Biochemist: How does a nanobody hold a surface where oily side chains, exposed backbone and charged groups lie side by side? That is the problem on 2-amino-4-hydroxy-6-hydroxymethyldihydropteridine diphosphokinase from Oceanospirillum.

The target is: MARVYLSLGSNIEAEKYILKGLDALYQAYGDLQLSPAVESEPVGFQGDNFINLMAVIETDLPLAELSRQLRQIEYDHGREEHVVKFSGRTLDIDIVMIDDLCGEHDGIRLPRRDLFEHGYMLYPTSLMEPDLVPPGQEKTARQLWQVFPHTEQQLWLRELFWQGRNISEVQE

The starting nanobody is: DVQLQASGGGSVQAGGSLRLSCVASQNINLFVSIGWYRQVPGSQRERVALIRFRSTEYAGSVEGRFTISRDNAKNSIYLQMNNLKPEDSAVYYCRADGLGIYWGQGTQVTVSS

Folding the sequences together gives this model.
């Protein structure tokens, strides 16, 4: 079983489609470890705000088959074959990390570079696993966030209720 | 790391008002919760007021007299304390919950009869 970190994002009926995405992941892969949800303003175009979060699954699937299944989930939730740049998204699910894998595997770069470049990926990862040292890094997720430019994107935590639980609530 | 700076304490007569401020070194929208606690010597810190996402919560003993508010542009929260009573005398602390639990330095509030 490998631990696979997924990023979910949406800015078209975002709460609805994120919850549908979580349902699909739960149905396909079982129990999920979830980050808090974040909301942000779109960059580079006009549109509704994004909701993003991280989900961790465990699976024995080969990477190519997992990638195919995740793409099928996206298609089932409004993804079109030829996506227009700078357009809204009902549901994006990206593979971010798989265990300690580094580099290109079946055409997929791991860790996904977006993890280190965007607060909407890095911050929820840091809340979920602050002591994680991503493959190829020397700093923990907490430490990476501490040096991340905090003012570049309008980003905030938001509530998201899934299966009767507010997934954005941090246990005290 | 996240730092919280509390200020605005002082001495007032019963029935008076004070406004406490707390400035965070990080965007306060990234905290799960942020608010005010107080402590009387020999007791545990008790929650006074809390902002959790878009809601506010108050201790029953201060409801109707205290108001918590926020100014996101200044990364600050405030506690407006009206109709102060001697039993409100305490050291007041701001606290934020995010990647960890962060406490500010205390600010003393003293209410005279």
């Amino acid at each position: 079983m490998a631990r696979v970190y997924l990023s979910l994002g949406s800015n078209i009926e975002a709460e609805k489609y994120i919850l549908k995405g979580l349902d699909a992941l739960y149905q396909a892969y079982g129990d999920l470890q979830l980050s808090p949800a974040v909301e942000s303003e779109p960059v580079g175009f006009q549109g509704d705000n994004f909701i993003n979060l991280m989900a961790v699954i465990e699976t024995d699937l080969p990477l190519a088959e997992l990638s195919r299944q995740l793409r099928q989930i996206e298609y089932d939730h409004g993804r079109e074959e030829h996506v227009v740049k700078f357009s809204g998204r009902t549901l994006d699910i990206d593979i971010v990390m798989i265990d300690d894998l580094c580099g290109e595997h079946d055409g997929i770069r791991l860790p996904r570079r977006d993890l280190f470049e965007h607060g909407y990926m890095l911050y929820p990862t840091s809340l979920m696993e602050p002591d994680l040292v991503p493959p190829g890094q020397e700093k923990t997720a907490r430490q990476l966030w501490q040096v991340f430019p905090h003012t570049e994107q309008q980003l905030w935590l938001r509530e998201l209720f899934w299966q009767g639980r507010n997934i954005s609530e941090v246990q005290e | 790391d996240v730092q919280l700076q509390a200020s605005g304490g002082g001495s007032v007569q019963a029935g008076g008002s004070l406004r406490l401020s707390c400035v965070a070194s990080q965007n306060i929208n990234l905290f799960v919760s942020i608010g005010w606690y107080r402590q009387v010597p020999g007791s545990q810190r008790e929650r006074v007021a809390l902002i959790r996402f878009r809601s506010t919560e108050y201790a029953g003993s201060v409801e109707g007299r205290f108001t918590i508010s926020r100014d996101n542009a200044k990364n600050s929260i405030y506690l407006q304390m009206n109709n102060l009573k001697p039993e409100d005398s305490a050291v007041y602390y701001c606290r934020a919950d995010g990647l960890g639990i962060y406490w500010g330095q205390g600010t003393q509030v003293t209410v005279s009869s």

Structural biologist: All structures and binding changes here are computed predictions, not observations. Numbering runs sequentially along each chain, without an antibody scheme.

Biochemist: Binder Phe53 rests against target Leu157, Arg158, Glu159 and Ser168, and Leu99 against target Tyr123, Ser126, Leu127 and Trp145. Binder Arg95 and Gly98 make little contact. Is F53R/R95N/G98M/L99R an improvement?

Structural biologist: No, a large predicted step backward, with no reliable placement. Putting charges at two hydrophobic contacts may be responsible. The starting design remains the incumbent, our best so far.

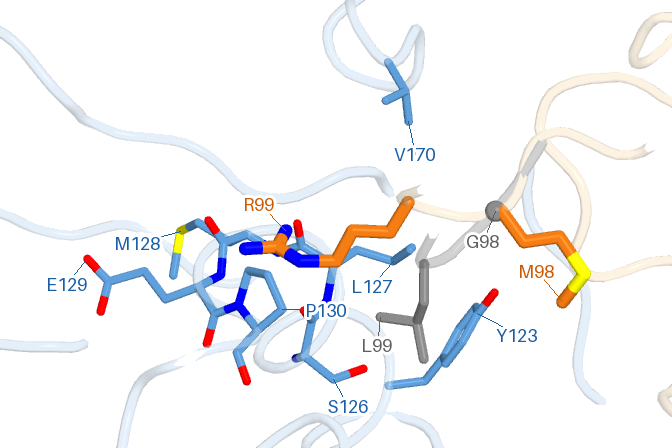
L99R/G98M is overlaid on the earlier pose near target Tyr123 and Leu127, with old side chains gray, new ones orange and target residues blue. Only one of the repeated predictions is pictured each time, with dashes for its possible hydrogen bonds; the description keeps to bonds found in a majority of the models.

Biochemist: Binder Asn29 touches target Trp156 and pairs backbones with Leu157, while binder Asp97 sits near target Glu172. Does N29Q/D97R improve or spoil binding?

Structural biologist: It greatly improves predicted binding and becomes the incumbent. Gln29 keeps those contacts, Arg97 hydrogen-bonds to target Gln171's backbone, and binder Ser33 and Arg52 engage target Glu172. Relief of charge repulsion plausibly contributes, though neither edit is isolated.

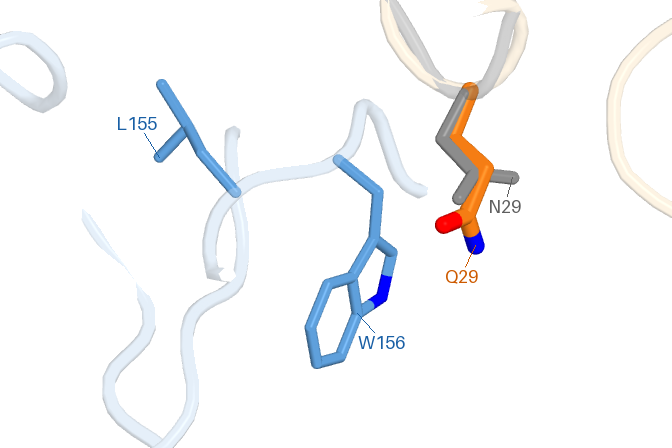
N29Q is shown beside target Leu155 and Trp156.

Biochemist: Binder Phe31, in CDR1, only grazes target Leu157. Could F31D tighten the hold?

Structural biologist: No, the modelled hold is far looser. Asp31 makes little contact, and binder Asn27 and Gln29 lose their hydrogen bonds to the target strand. The ring may support the loop's shape.

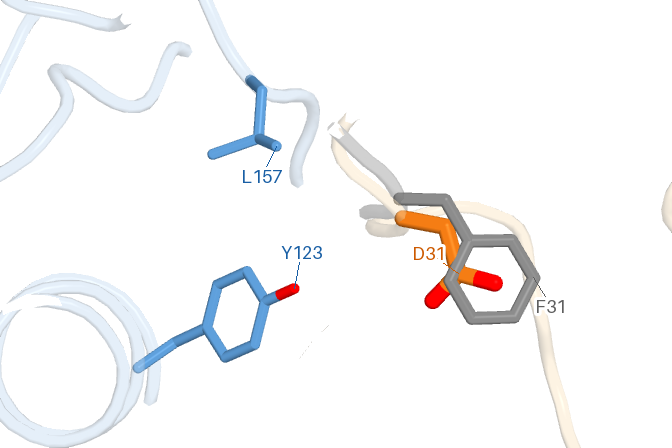
F31D is shown near target Tyr123 and Leu157.

Biochemist: Does F31Y/I101R beat the incumbent? It alters that same ring and binder Ile101, which has no lasting contact.

Structural biologist: No, it is predicted to be much worse. Arg101 hydrogen-bonds to the backbone of target Gln171 and Glu172, while binder Leu30 loses target Trp156. These contacts hardly explain so large a drop.

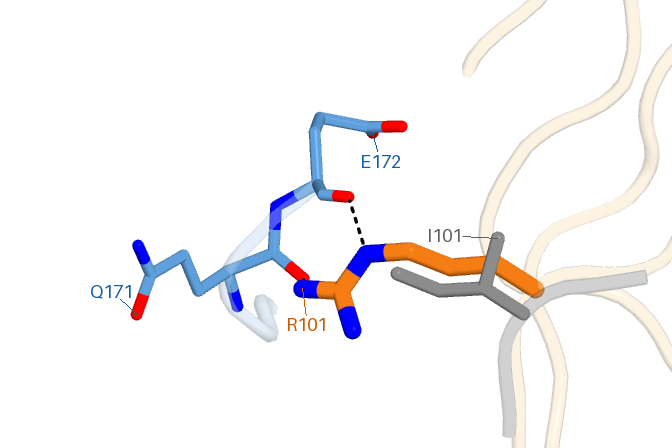
I101R appears with target Gln171 and Glu172.

Biochemist: Binder Arg52 forms salt bridges with target Glu169 and Glu172, and Gly98 brushes target Tyr123 and Leu127. Does R52K/G98W help or hurt?

Structural biologist: It hurts predicted binding badly. Lys52 keeps both bridges and Trp98 reaches target Trp145 and His150, but both strand hydrogen bonds disappear. The bulky indole may displace CDR1.

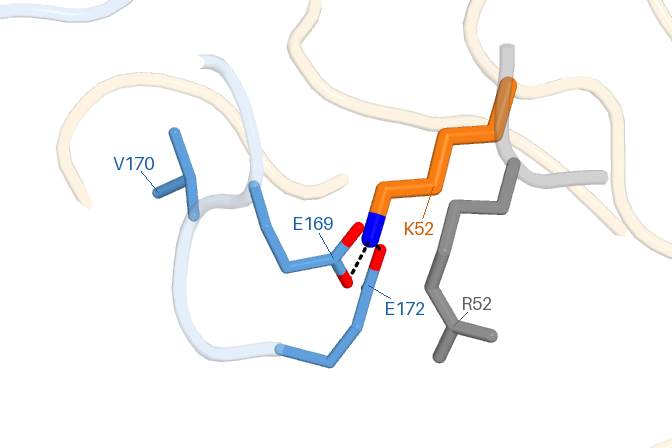
R52K appears with target Glu169 and Glu172.

Biochemist: Binder Leu99, in CDR3, occupies the target's Tyr123 and Trp145 patch, its backbone hydrogen-bonded to target Arg142. Could L99I grip more tightly?

Structural biologist: Yes, the predicted grip is tighter, so it carries forward. Ile99 trades target Leu127 for Pro130 and loses the hydrogen bond. Its branching may fit the patch better.

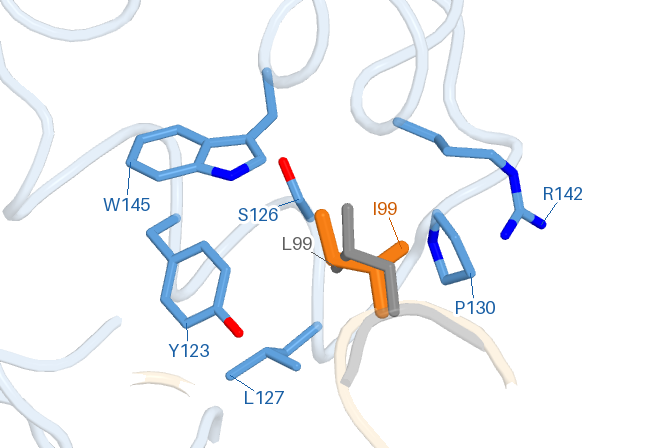
L99I is shown among target Tyr123, Pro130, Arg142 and Trp145.

Biochemist: Binder Phe53 still covers target Leu157, and Arg97 touches target Val170 and Gln171. Is F53N/R97N an advance?

Structural biologist: No, a major predicted setback, without a dependable pose. Short amides probably cannot replace the packing of the ring and the long arginine.

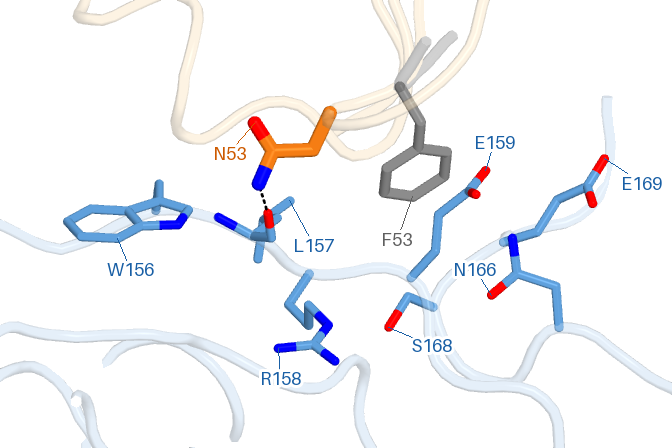
F53N is shown near target Leu157, Arg158 and Glu159.

Biochemist: Binder Val32 meets target Leu157 and Val170. Does V32L strengthen or weaken binding?

Structural biologist: Seemingly neither, in the prediction, so the incumbent stays. Leu32 adds target Pro36 and Leu127, but binder Arg52 loses its bridge to target Glu172, perhaps cancelling the gain.

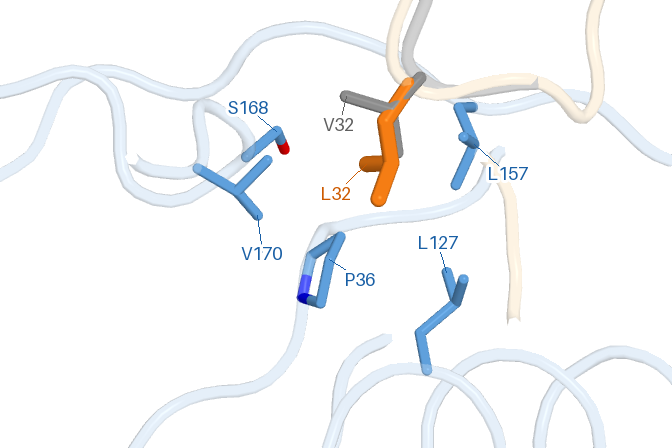
V32L appears among target Pro36, Leu127, Leu157 and Val170.

Biochemist: Could F53L/I99V hold tighter, shrinking the binder side chains that lie on target Leu157 and Tyr123, respectively?

Structural biologist: No, the computed hold is looser. Leu53 loses target Arg158, and Val99 loses target Pro130. Reduced packing at either position could explain it.

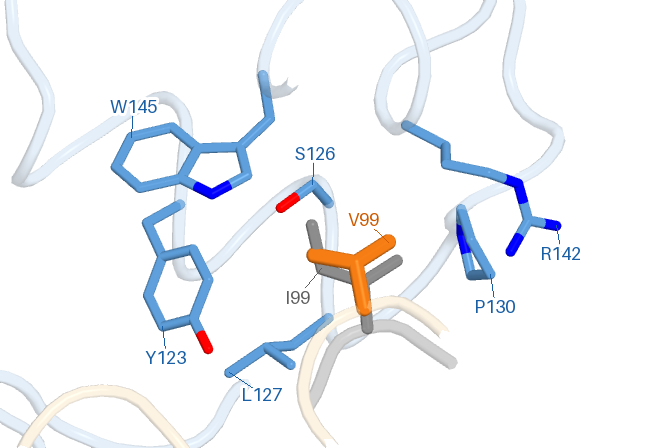
I99V appears with target Tyr123, Pro130 and Trp145.

Biochemist: Binder Leu30 nestles among target Tyr123, Trp145, Leu155 and Trp156, and Ser33 hydrogen-bonds to target Glu172. Is L30I/S33V/F53L/R97S, which also changes the binder's Phe53 and Arg97 contacts, an improvement?

Structural biologist: No, it is predicted to be far worse, with no trustworthy pose. Valine lacks serine's hydroxyl and three packing residues change, so the damage may be shared.

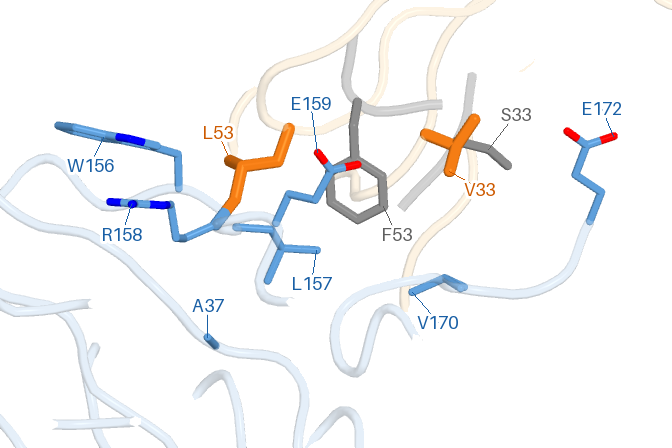
F53L/S33V is shown with target Leu157, Glu159 and Glu172.

Biochemist: Binder Val32 touches target Leu157 and Val170, and Arg54 pairs with target Glu159. Binder Ser55 has no steady partner, and Gly100 skims target Arg142. Does V32L/R54K/S55R/G100D improve or spoil binding?

Structural biologist: It improves predicted binding, and all four edits join the incumbent. Lys54 lets go, but Arg55 bridges target Glu159 and Glu169, Asp100 bridges target Arg142, and Leu32 adds target Pro36. Since V32L alone looks neutral, the charge pairs are the likelier cause.

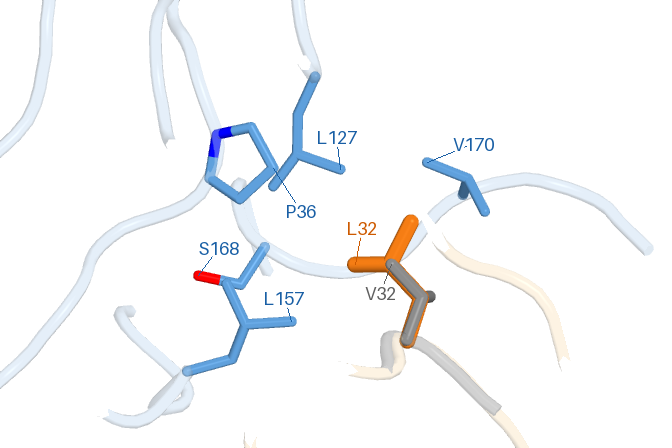
V32L is shown beside target Pro36, Leu157 and Val170.

Biochemist: Binder Leu30 sits among the target's aromatics, Ser33 and Arg95 engage target Glu172, and Asp100 pairs with target Arg142. Could L30F/S33K/R95H/D100Q tighten the hold?

Structural biologist: No, the expected hold is much looser, and the placement is uncertain. Crowding at position 30 and forfeiting two salt bridges are plausible causes.

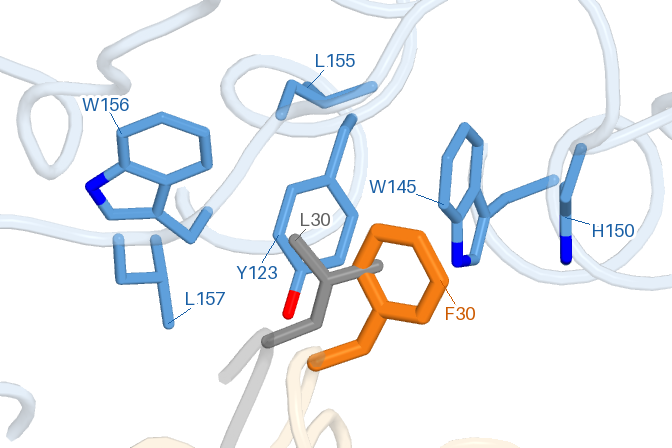
L30F appears among target Tyr123, Trp145 and Trp156.

Biochemist: Binder Phe31 still skirts target Leu157, while Arg97 holds target Val170 and Gln171. Is F31L/R97Y better?

Structural biologist: No, a predicted step backward. Tyr97 lies against target Glu172 without arginine's hydrogen bond, and Leu31 stays peripheral. Losing either that bond or the Phe31 ring could matter.

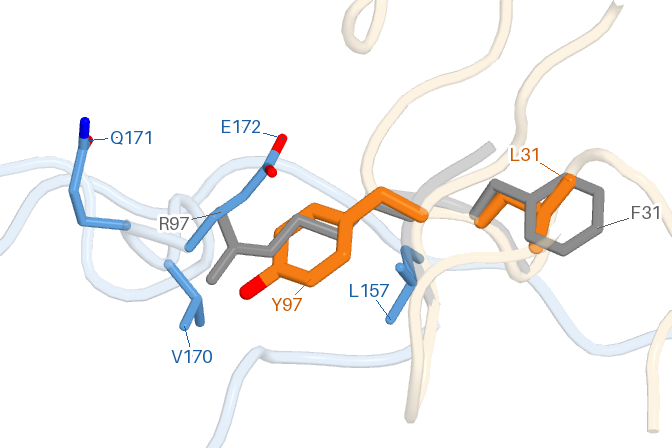
R97Y/F31L is shown near target Leu157, Gln171 and Glu172.

Biochemist: Binder Asn27 hydrogen-bonds to target Leu155's backbone, and Gly98 scarcely reaches target Tyr123 and Leu127. Does N27S/G98L help or harm?

Structural biologist: It harms modelled binding. Ser27 loses the bond, perhaps being too short, and Leu98 adds bulk with little contact.

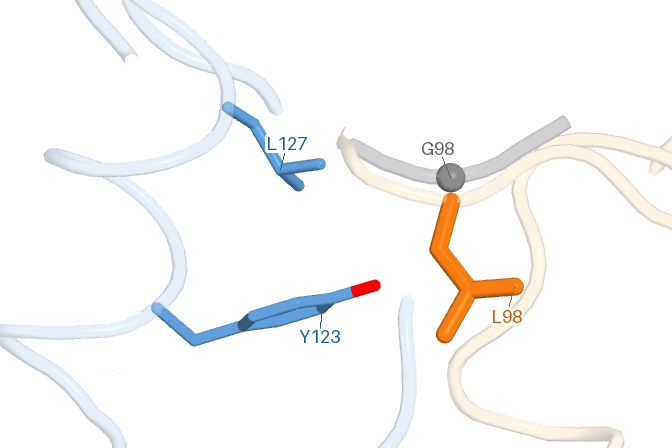
G98L appears beside target Tyr123 and Leu127.

Biochemist: Binder Ile99 now touches target Tyr123, Ser126, Arg142 and Trp145. Could I99V alone firm the grip?

Structural biologist: No, the predicted grip stays similar, and Ile99 remains. Valine loses target Trp145 at little apparent cost, hinting that F53L is the liability in F53L/I99V, although the backgrounds differ.

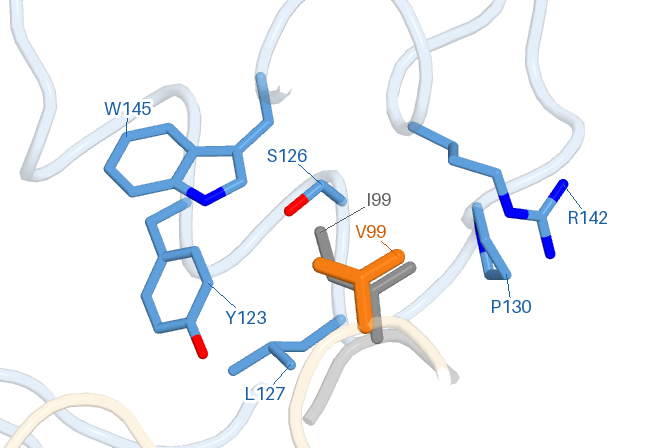
I99V is shown among target Tyr123, Ser126, Arg142 and Trp145.

Biochemist: Binder Leu32 contacts target Pro36, Leu157 and Val170, and Arg97 bonds to target Gln171. Does L32F/R97K surpass the incumbent?

Structural biologist: No, it is predicted to be roughly equal and is not kept. Phe32 adds target Leu127 and Ser168, while Lys97 loses the hydrogen bond, possibly an even trade.

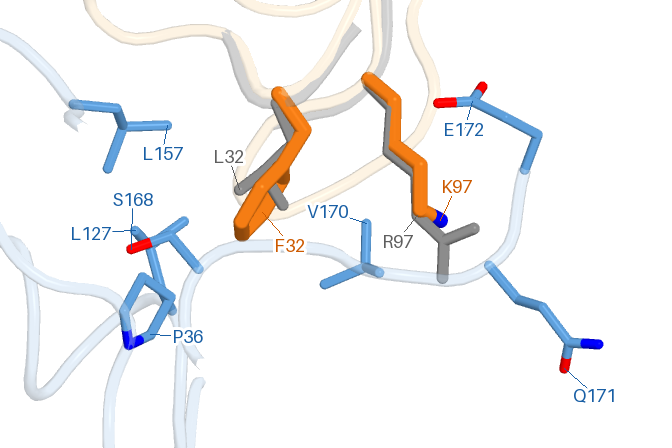
L32F/R97K appears with target Leu127, Ser168, Val170 and Gln171.

Biochemist: Binder Gln26 grazes target Trp145, and Ile99 fills the patch beside it. Does Q26N/I99S improve or spoil binding?

Structural biologist: It spoils predicted binding. Asn26 remains marginal, Ser99 loses target Tyr123 and Trp145, and binder Asp100 loses its salt bridge. Serine is probably too small and polar here.

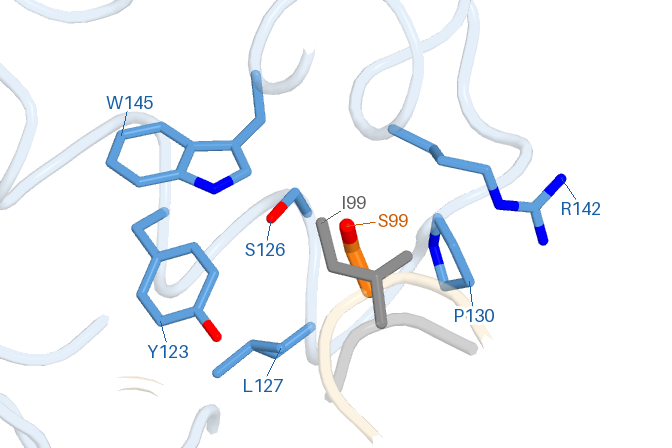
I99S is shown near target Tyr123, Arg142 and Trp145.

Biochemist: Which design comes out best overall?

Structural biologist: The variant carrying N29Q/V32L/R54K/S55R/D97R/L99I/G100D. It is predicted to bind far better than the start, with a confidently modelled interface.

Its sequence is: DVQLQASGGGSVQAGGSLRLSCVASQNIQLFLSIGWYRQVPGSQRERVALIRFKRTEYAGSVEGRFTISRDNAKNSIYLQMNNLKPEDSAVYYCRARGIDIYWGQGTQVTVSS

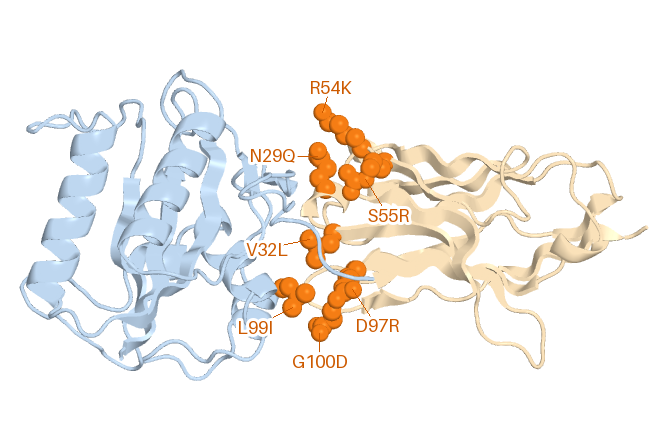
The final complex shows the target in pale blue and the binder in pale orange, with side chains changed from the start as orange spheres.

Biochemist: So what does this target want from a binder?

Structural biologist: The predictions favor hydrophobic packing bordered by complementary charges. On the binder, that means Leu30 and a branched aliphatic residue at 99 against the target's aromatics, Phe53 over target Leu157, and a hydrophobic residue at 32, where size seems flexible. Asn27 and the backbone at 29 secure the target strand. Arginines at 52, 55, 95 and 97, with Ser33, face the acidic stretch toward the target's C-terminus, while Asp100 meets target Arg142.

They disfavor replacing binder Phe31 with an acid, despite its scant contact. Less certainly, because those edits come in combinations, they also disfavor an acid at 97, bulk at 98, and polar or charged residues at 53 and 99.